A nanobody against a BolA family protein

The starting design is a 113-residue nanobody (VHH) set against a BolA family protein from Alteromonadaceae, which it meets mainly through CDR2. All structures and binding outcomes here come from computational prediction, and none has been measured.

Target sequence: MSINQTIQDMIINEITDAQVTVNNVGNGHFSLVVTAQAFVGKNMLAKHKLVLSAIAPLMTGPSAPVHAIDNLKTMLPTP

Starting nanobody: QVQLQESGGGLVQPGGSLRLSCAASGTIVSSTDLGWYRQAPGKERELVASIFVINIKAYAESVEGRFTISRDNVKNTLYLQMNSLKPEDTAMYYCRDFFSDSWGQGTQVTVSS

This is the structural model for those sequences.
């Protein structure tokens, strides 16, 4: 199981209908694009915090596999 | 008391670069969530970049790829590197500490020919 798939699975577990694109930038750094219906009606900060809460377990502790998210993008689904 | 002081604004030509600084006291920049906001005349204040304690950075679509948020723990300072500046980036820029809900007084950025 790749770390990219693990990140996707963690986000979908919290945000059931999310579509997640993960780019591994190297050295524990990633970029994420998350598209979800759950973002409708939320401001930008609220959308970011929802994703942050889903992946925080992968980013805490000295052996955490995710060290940084260099760019988090949160998007609404297209009609 | 959290205090934030922005600096580094100015007049710049389109395509130019500026680096904004937000000197913090009463908080530690590595121990809080921080953001840069901007407000153009007649518009609402909007979040353009944020950096979280757990090393997540996020950007508004309008600045993605051109602006970079960062922090310096030694100087206890938040930065916004602004490259490829456009006239629509003209605004008063504010830093905000999300934990204390504190704001700086702002620094003006003007991008014109």
């Amino acid at each position: 199981m790749s770390i990219n798939q693990t990140i996707q699975d963690m986000i979908i577990n919290e945000i059931t209908d999310a579509q997640v694109t993960v780019n591994n930038v190297g050295n524990g750094h990633f970029s994420l694009v998350v598209t979800a219906q759950a973002f409708v009606g939320k401001n930008m900060l609220a959308k970011h915090k929802l994703v942050l809460s889903a992946i925080a377990p992968l980013m805490t502790g000295p052996s955490a596999p995710v060290h940084a998210i260099d760019n988090l993008k949160t998007m609404l689904p297209t009609p | 008391q959290v205090q934030l002081q922005e600096s580094g604004g100015g007049l710049v030509q389109p395509g130019g670069s500026l680096r904004l600084s937000c000197a913090a006291s009463g908080t530690i920049v590595s121990s809080t969530d921080l953001g840069w906001y901007r407000q153009a005349p007649g518009k609402e204040r909007e979040l353009v970049a944020s950096i979280f304690v757990i090393n997540i950075k996020a950007y508004a679509e309008s600045v993605e790829g051109r602006f970079t948020i960062s922090r310096d723990n030694v100087k206890n300072t938040l930065y916004l590197q602004m490259n490829s500046l456009k006239p629509e980036d003209t605004a008063m820029y504010y830093c905000r500490d999300f934990f204390s809900d504190s704001w700086g007084q702002g620094t003006q950025v003007t991008v014109s020919s």

Residues are numbered sequentially along each chain, not by an antibody scheme. The nanobody's F52, I54, I56 and A58, all in CDR2, cover a largely hydrophobic patch formed by the target's helical residues L45, H48, L52, I55, A56 and M59, along with I69 in a loop and L72 in a strand. Binder N55 and K57 make main-chain hydrogen bonds along this loop and strand. From the framework, L47 rests on target M44 and L45, A60 on target M44, and E64 forms a hydrogen bond to target N71 and a salt bridge with target K73. CDR3 contributes F98, against target L45.

Each variant makes substitutions in the best nanobody so far, called the incumbent. Initially that is the starting design.

The first variant is A58→Y, at a CDR2 alanine that lies against target H48 and L72. It scores far below the incumbent, and no reliable placement on the target emerges. Alanine probably lets the two chains approach closely here, leaving too little room for a tyrosine ring.

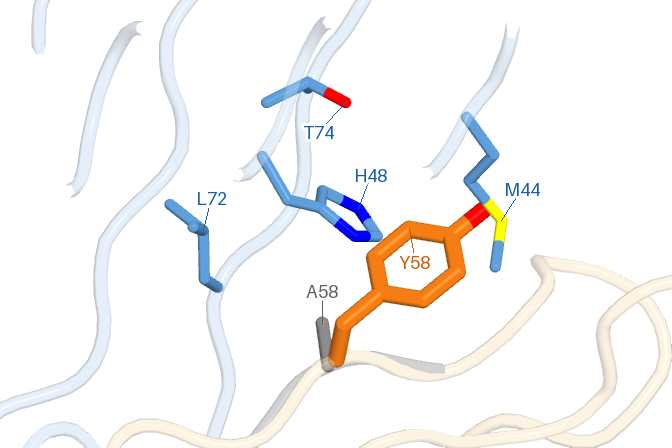
A58→Y overlaid on the earlier pose, with the old side chain in gray, the new one in orange, and target M44, H48, L72 and T74 in blue. The close-ups each come from a single predicted structure, whose polar contacts are dashed; some don't hold up in repeat predictions, and the text doesn't count them.

S50→N and Y59→G are tried together in CDR2. The serine only grazes target H48, and the tyrosine lightly brushes target M44, D70, N71 and L72. Predicted binding is greatly reduced, and the new contacts are uncertain. Such light contacts do not explain the drop, though glycine may loosen the binder's strand or asparagine may crowd its neighbours.

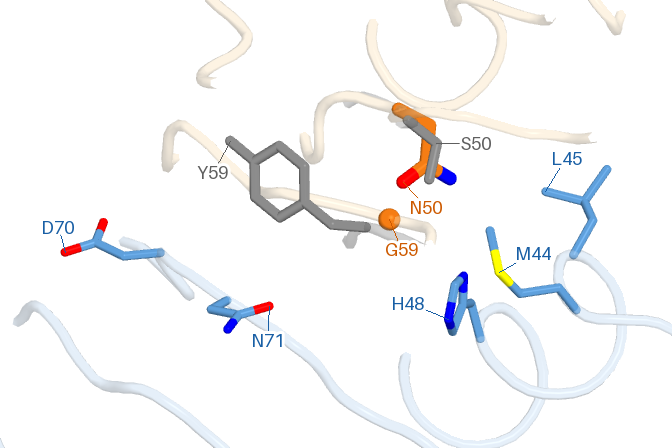
S50→N and Y59→G on the earlier pose, near target M44, L45, H48, D70 and N71.

F98→V changes the CDR3 ring that leans on target L45. The substitution is predicted to destabilize the complex severely, and the nanobody has no well-defined position. Valine is also hydrophobic, so the likely problem is that it lacks the reach or shape of phenylalanine.

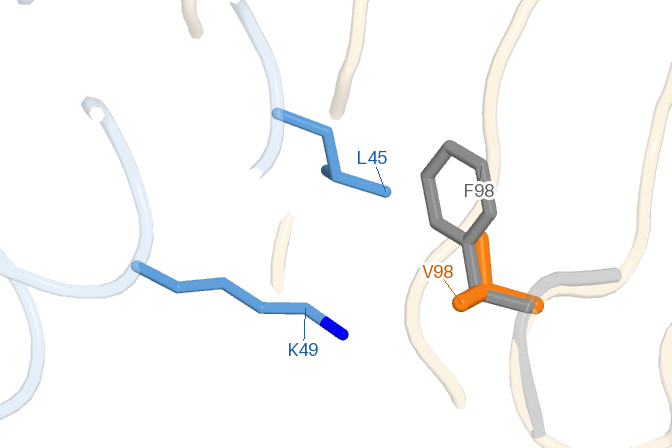
F98→V on the earlier pose, beside target L45 and K49.

The next variant pairs S50→Q with A58→N. Binder S50 just reaches target H48, while A58 sits against both that histidine and target L72. The pair scores far below the incumbent and yields no dependable contacts. Both side chains grow, which would fit a shortage of space near the histidine, but their effects cannot be separated.

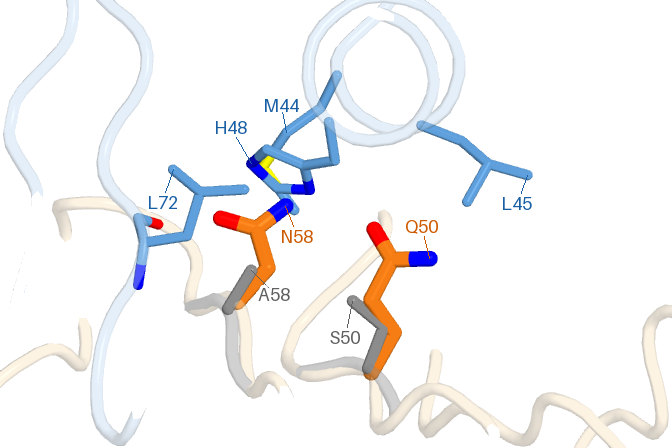
S50→Q and A58→N on the earlier pose, with target M44, L45, H48 and L72.

F52→R and I54→V alter the part of CDR2 that faces the helical surface. F52 covers target L45, H48 and L52, and I54 meets target L52 and A56. Predicted binding falls sharply, with no clear docking arrangement. A charge placed among leucines could be costly, and the shorter valine could also give up hydrophobic contact.

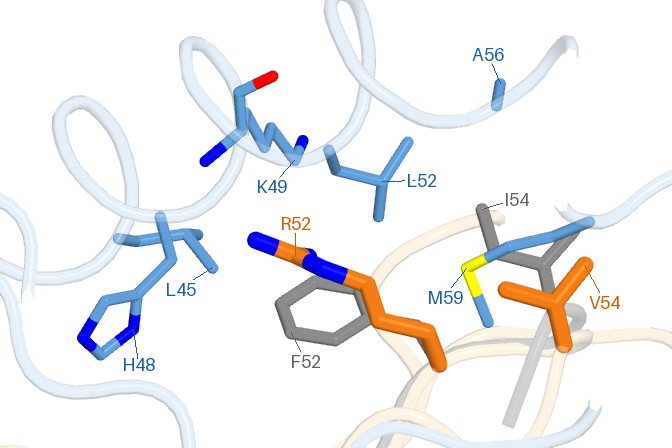
F52→R and I54→V on the earlier pose, facing target L45, H48, L52, A56 and M59.

F52→I comes with F98→Y. Both phenylalanines touch target L45, and F52 extends over target H48 and L52 as well. Together the substitutions are predicted to destabilize the complex greatly, leaving its geometry unresolved. Isoleucine may be a poor stand-in for a flat ring, or the hydroxyl added at binder position 98 may lack a partner.

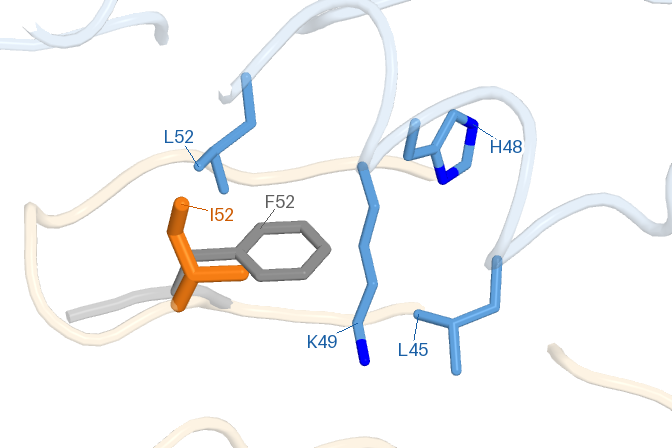
F52→I on the earlier pose, against target L45, H48, K49 and L52.

I54→M and I56→L exchange both isoleucines for other hydrophobic residues. I54 lies on target L52 and A56, while I56 nestles among target L52, I55, M59, I69 and L72. The variant scores far below the incumbent and cannot be placed with confidence. Hydrophobicity alone seems insufficient. Each substitution removes a branch at the beta carbon, next to the backbone, a feature that affects packing and favors an extended chain.

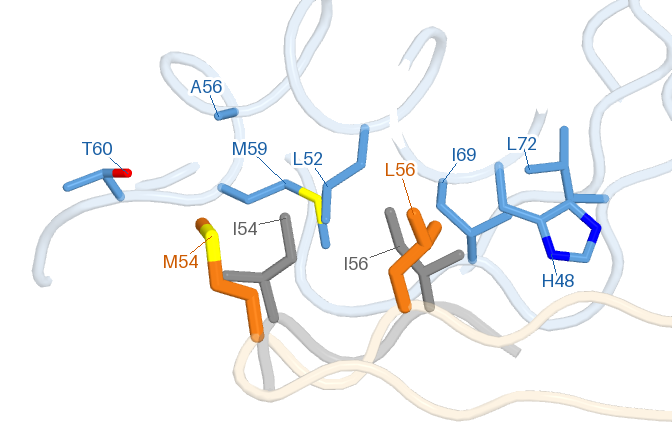
I54→M and I56→L among target H48, L52, A56, M59, I69 and L72.

I54→N, on its own, puts an amide of similar size where isoleucine touches target L52 and A56. Predicted binding is much reduced, and no trustworthy interface results. Those target side chains offer an amide no hydrogen bonds, which suggests that this position needs a nonpolar surface.

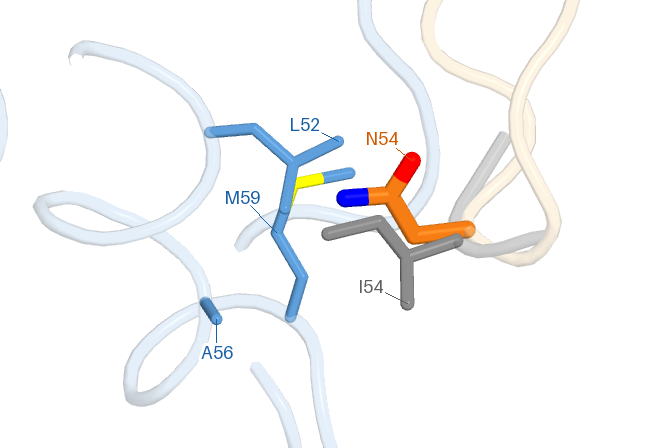
I54→N on the earlier pose, near target L52, A56 and M59.

I54→G is combined with K57→T. The first removes the side chain lying on target L52 and A56, and the second changes a residue whose backbone hydrogen-bonds to that of target I69 and L72. The combination scores far below the incumbent, with its placement in doubt. Lost packing and added flexibility at the glycine are plausible causes. Threonine could in principle keep the backbone bonds, but it is not tested alone.

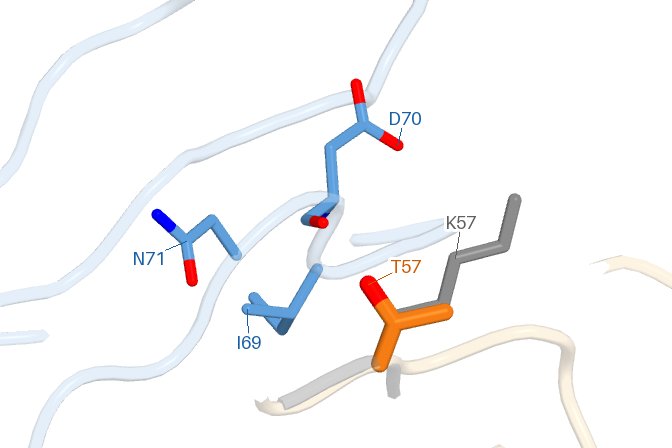
K57→T on the earlier pose, alongside target I69, D70 and N71.

N55→Y and A58→L follow. Binder N55 hydrogen-bonds to the backbone of target H67, rests on target A68 and pairs main chains with target I69, while A58 touches target H48 and L72. The complex is predicted to be strongly destabilized, and no new contacts can be assigned reliably. Tyrosine may disturb the fit against the target loop, and leucine again adds bulk where space appears limited.

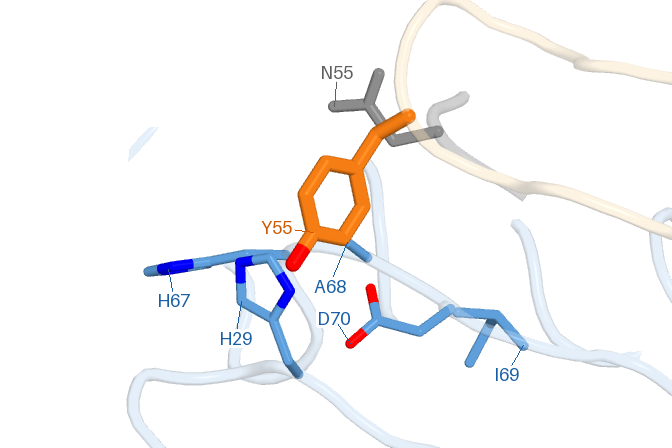
N55→Y on the earlier pose, with target H29, H67, A68, I69 and D70.

K57→V and Y59→Q lie on the stretch of CDR2 that runs beside the target strand. K57 bonds through its main chain to target I69 and L72, and Y59 skims target M44, D70, N71 and L72. Predicted binding drops steeply, and the docking is uncertain. The old contacts give no clear explanation, since they depend little on either side chain.

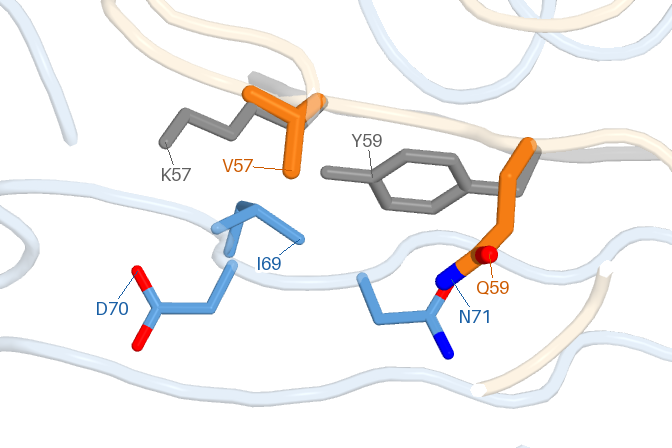
K57→V and Y59→Q on the earlier pose, next to target I69, D70 and N71.

I56→L is now made alone, in the pocket lined by target L52, I55, M59, I69 and L72. It scores far below the incumbent and gives no convincing bound structure. Leucine has the same atoms as isoleucine but branches one carbon farther out. Shape is therefore the likely issue, either because the forked tip crowds the pocket or because the backbone benefits from a beta branch.

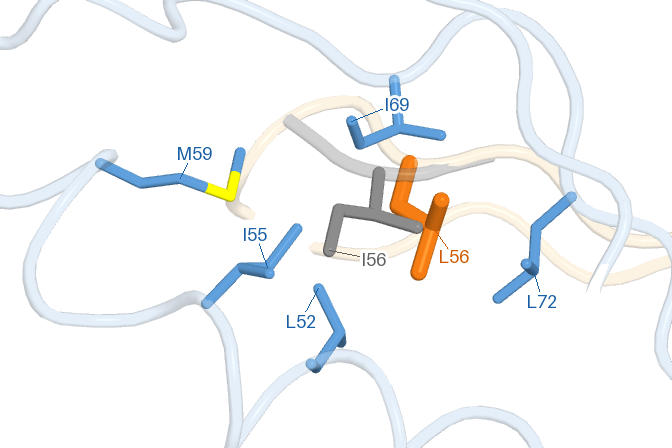
I56→L surrounded by target L52, I55, M59, I69 and L72.

S31→D is paired with F52→Y. S31, in CDR1, has no persistent contact with the target, and F52 lies across target L45, H48 and L52. Predicted binding is greatly improved, and this variant becomes the incumbent, carrying both substitutions forward. Y52 keeps the ring's packing and adds a hydrogen bond to target H48. D31 still makes no lasting contact, and binder A60 no longer rests on target M44. A hydroxyl that engages the histidine while the ring still covers the leucines is the likeliest explanation, although a contribution from D31 cannot be excluded.

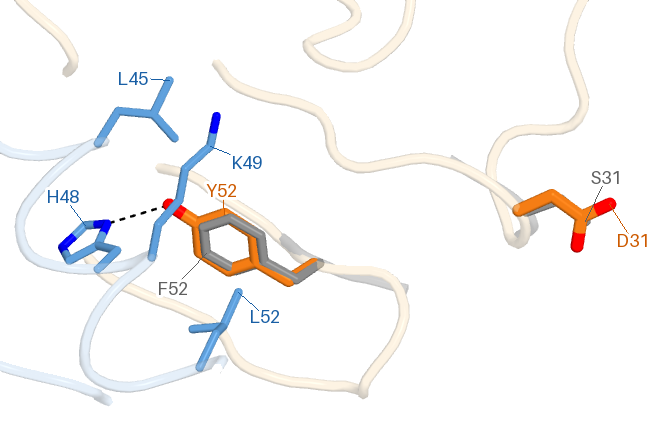
F52→Y and S31→D, shown with target L45, H48, K49 and L52.

Y52→F and I54→G are made on this new background. Y52 covers target L45, H48 and L52 and bonds to the histidine, while I54 meets target L52 and A56. The variant scores far below the incumbent. F52 retains the packing but loses the hydrogen bond, and G54 only grazes target M59, H67 and A68. Neighbouring binder N55 also loses its bond to the backbone of target H67, which suggests that glycine lets the CDR2 turn shift. Either substitution, or both, could account for the drop.

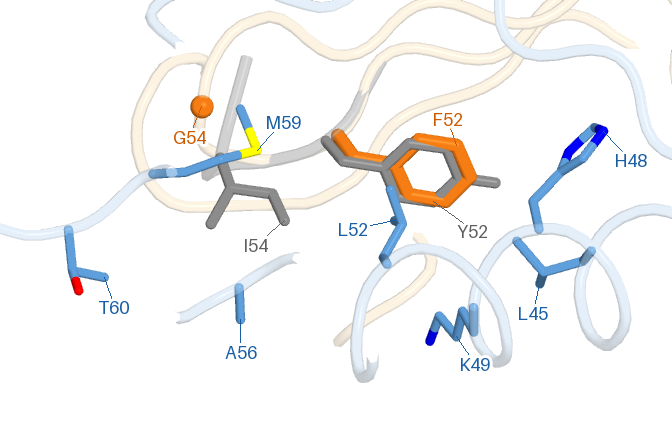
Y52→F and I54→G opposite target L45, H48, L52, A56 and M59.

K57→S and F98→Y act on separate parts of the interface, where K57 pairs with the backbone of target I69 and L72 and F98 touches target L45. They are predicted to destabilize the complex markedly, and no settled arrangement is found. Each position has changed in earlier low-scoring variants, so the cause stays ambiguous. Serine may support the strand less well, or a more polar ring may suit the leucine poorly.

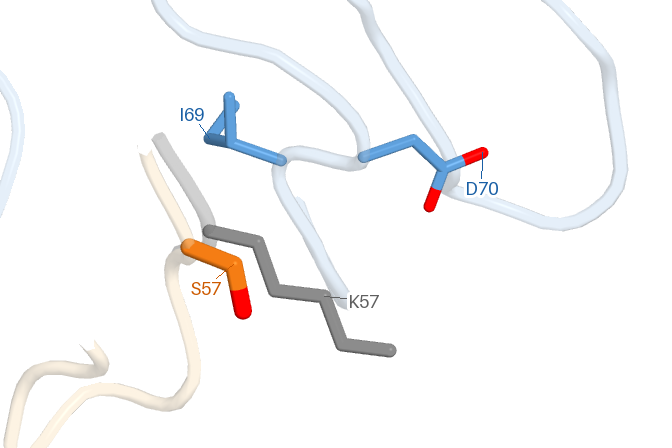
K57→S beside target I69 and D70.

Y52→D and I56→P replace the ring on target L45, H48 and L52 and the side chain in the pocket around target M59 and I69. Predicted binding is far weaker, and the contacts cannot be read with confidence. Aspartate probably sacrifices packing while bringing charge to a mostly nonpolar surface, and proline may distort CDR2.

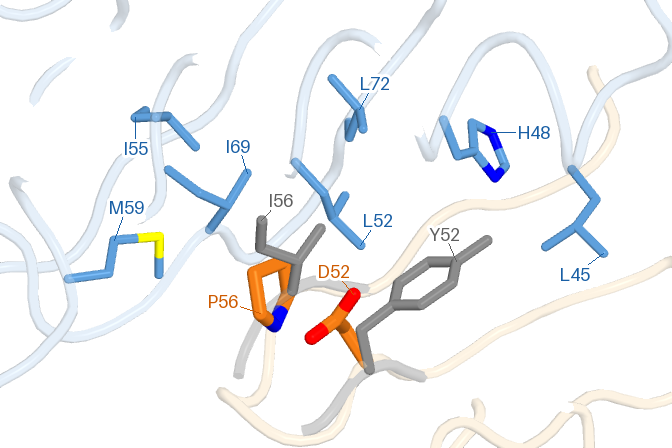
Y52→D and I56→P on the earlier pose, with target L45, H48, L52, I55, M59, I69 and L72.

I56→P is then tried by itself, at the isoleucine that contacts target L52, I55, M59, I69 and L72. It scores far below the incumbent, again without a reliable placement. Proline restricts the backbone directly between binder N55 and K57, so it plausibly upsets their main-chain bonds to the target as well as the fit in the pocket.

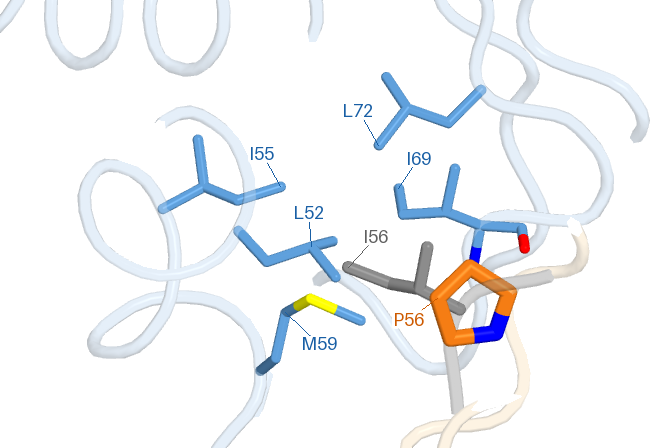
I56→P among target L52, I55, M59, I69 and L72.

I56→V shortens by one carbon the same side chain, which touches target L52, I55, M59, I69 and L72. The substitution is predicted to stabilize the complex, and the variant becomes the incumbent. V56 no longer reaches target I55 but keeps the rest of the pocket. Unlike leucine and proline, valine preserves the beta branch, and its smaller size may let CDR2 settle more comfortably. The contacts alone do not explain the gain.

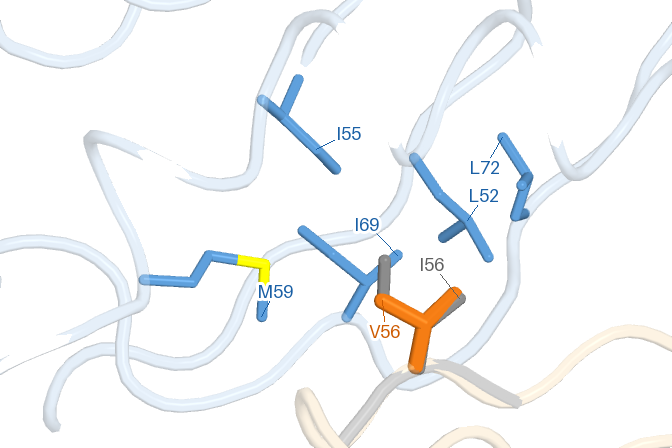
I56→V with target L52, I55, M59, I69 and L72.

The best design overall carries S31→D, F52→Y and I56→V. It scores far above the starting design, and its interface is predicted with confidence.

Final nanobody: QVQLQESGGGLVQPGGSLRLSCAASGTIVSDTDLGWYRQAPGKERELVASIYVINVKAYAESVEGRFTISRDNVKNTLYLQMNSLKPEDTAMYYCRDFFSDSWGQGTQVTVSS

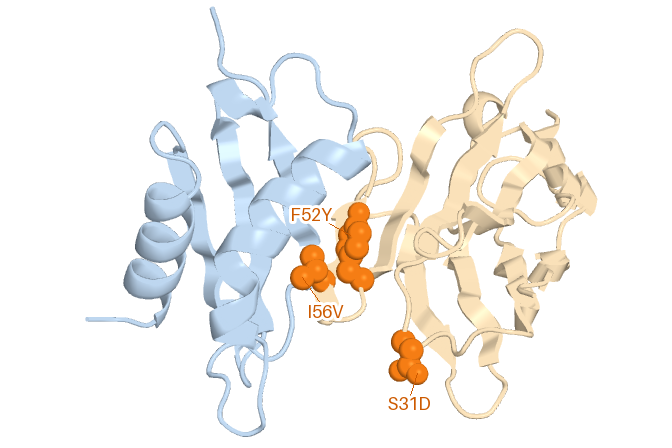
The whole final complex, with the target in pale blue, the binder in pale orange and the side chains that differ from the start as orange spheres.

Against this target, the predictions favor a CDR2 that fits the hydrophobic helical surface closely while pairing its backbone with target I69 and L72. At binder position 52 they favor tyrosine, whose ring covers target L45 and L52 and which can hydrogen-bond to target H48, though its benefit is seen only together with D31. Position 56 does best with a compact, beta-branched hydrophobic residue, valine ahead of isoleucine. Position 54 favors nonpolar isoleucine against target L52, A56 and M59, position 58 a small alanine, and position 98 a phenylalanine on target L45. Binder S50, N55, K57 and Y59 are sensible to retain, although they are changed only in pairs. Framework L47 and E64 add packing and a salt bridge but are never varied.

The clearest things to avoid, each predicted to reduce binding greatly by itself, are tyrosine at binder position 58, asparagine at 54, leucine or proline at 56 and valine at 98. The paired substitutions also argue, less directly, against glycine in CDR2, charge at 52 and extra bulk at 50.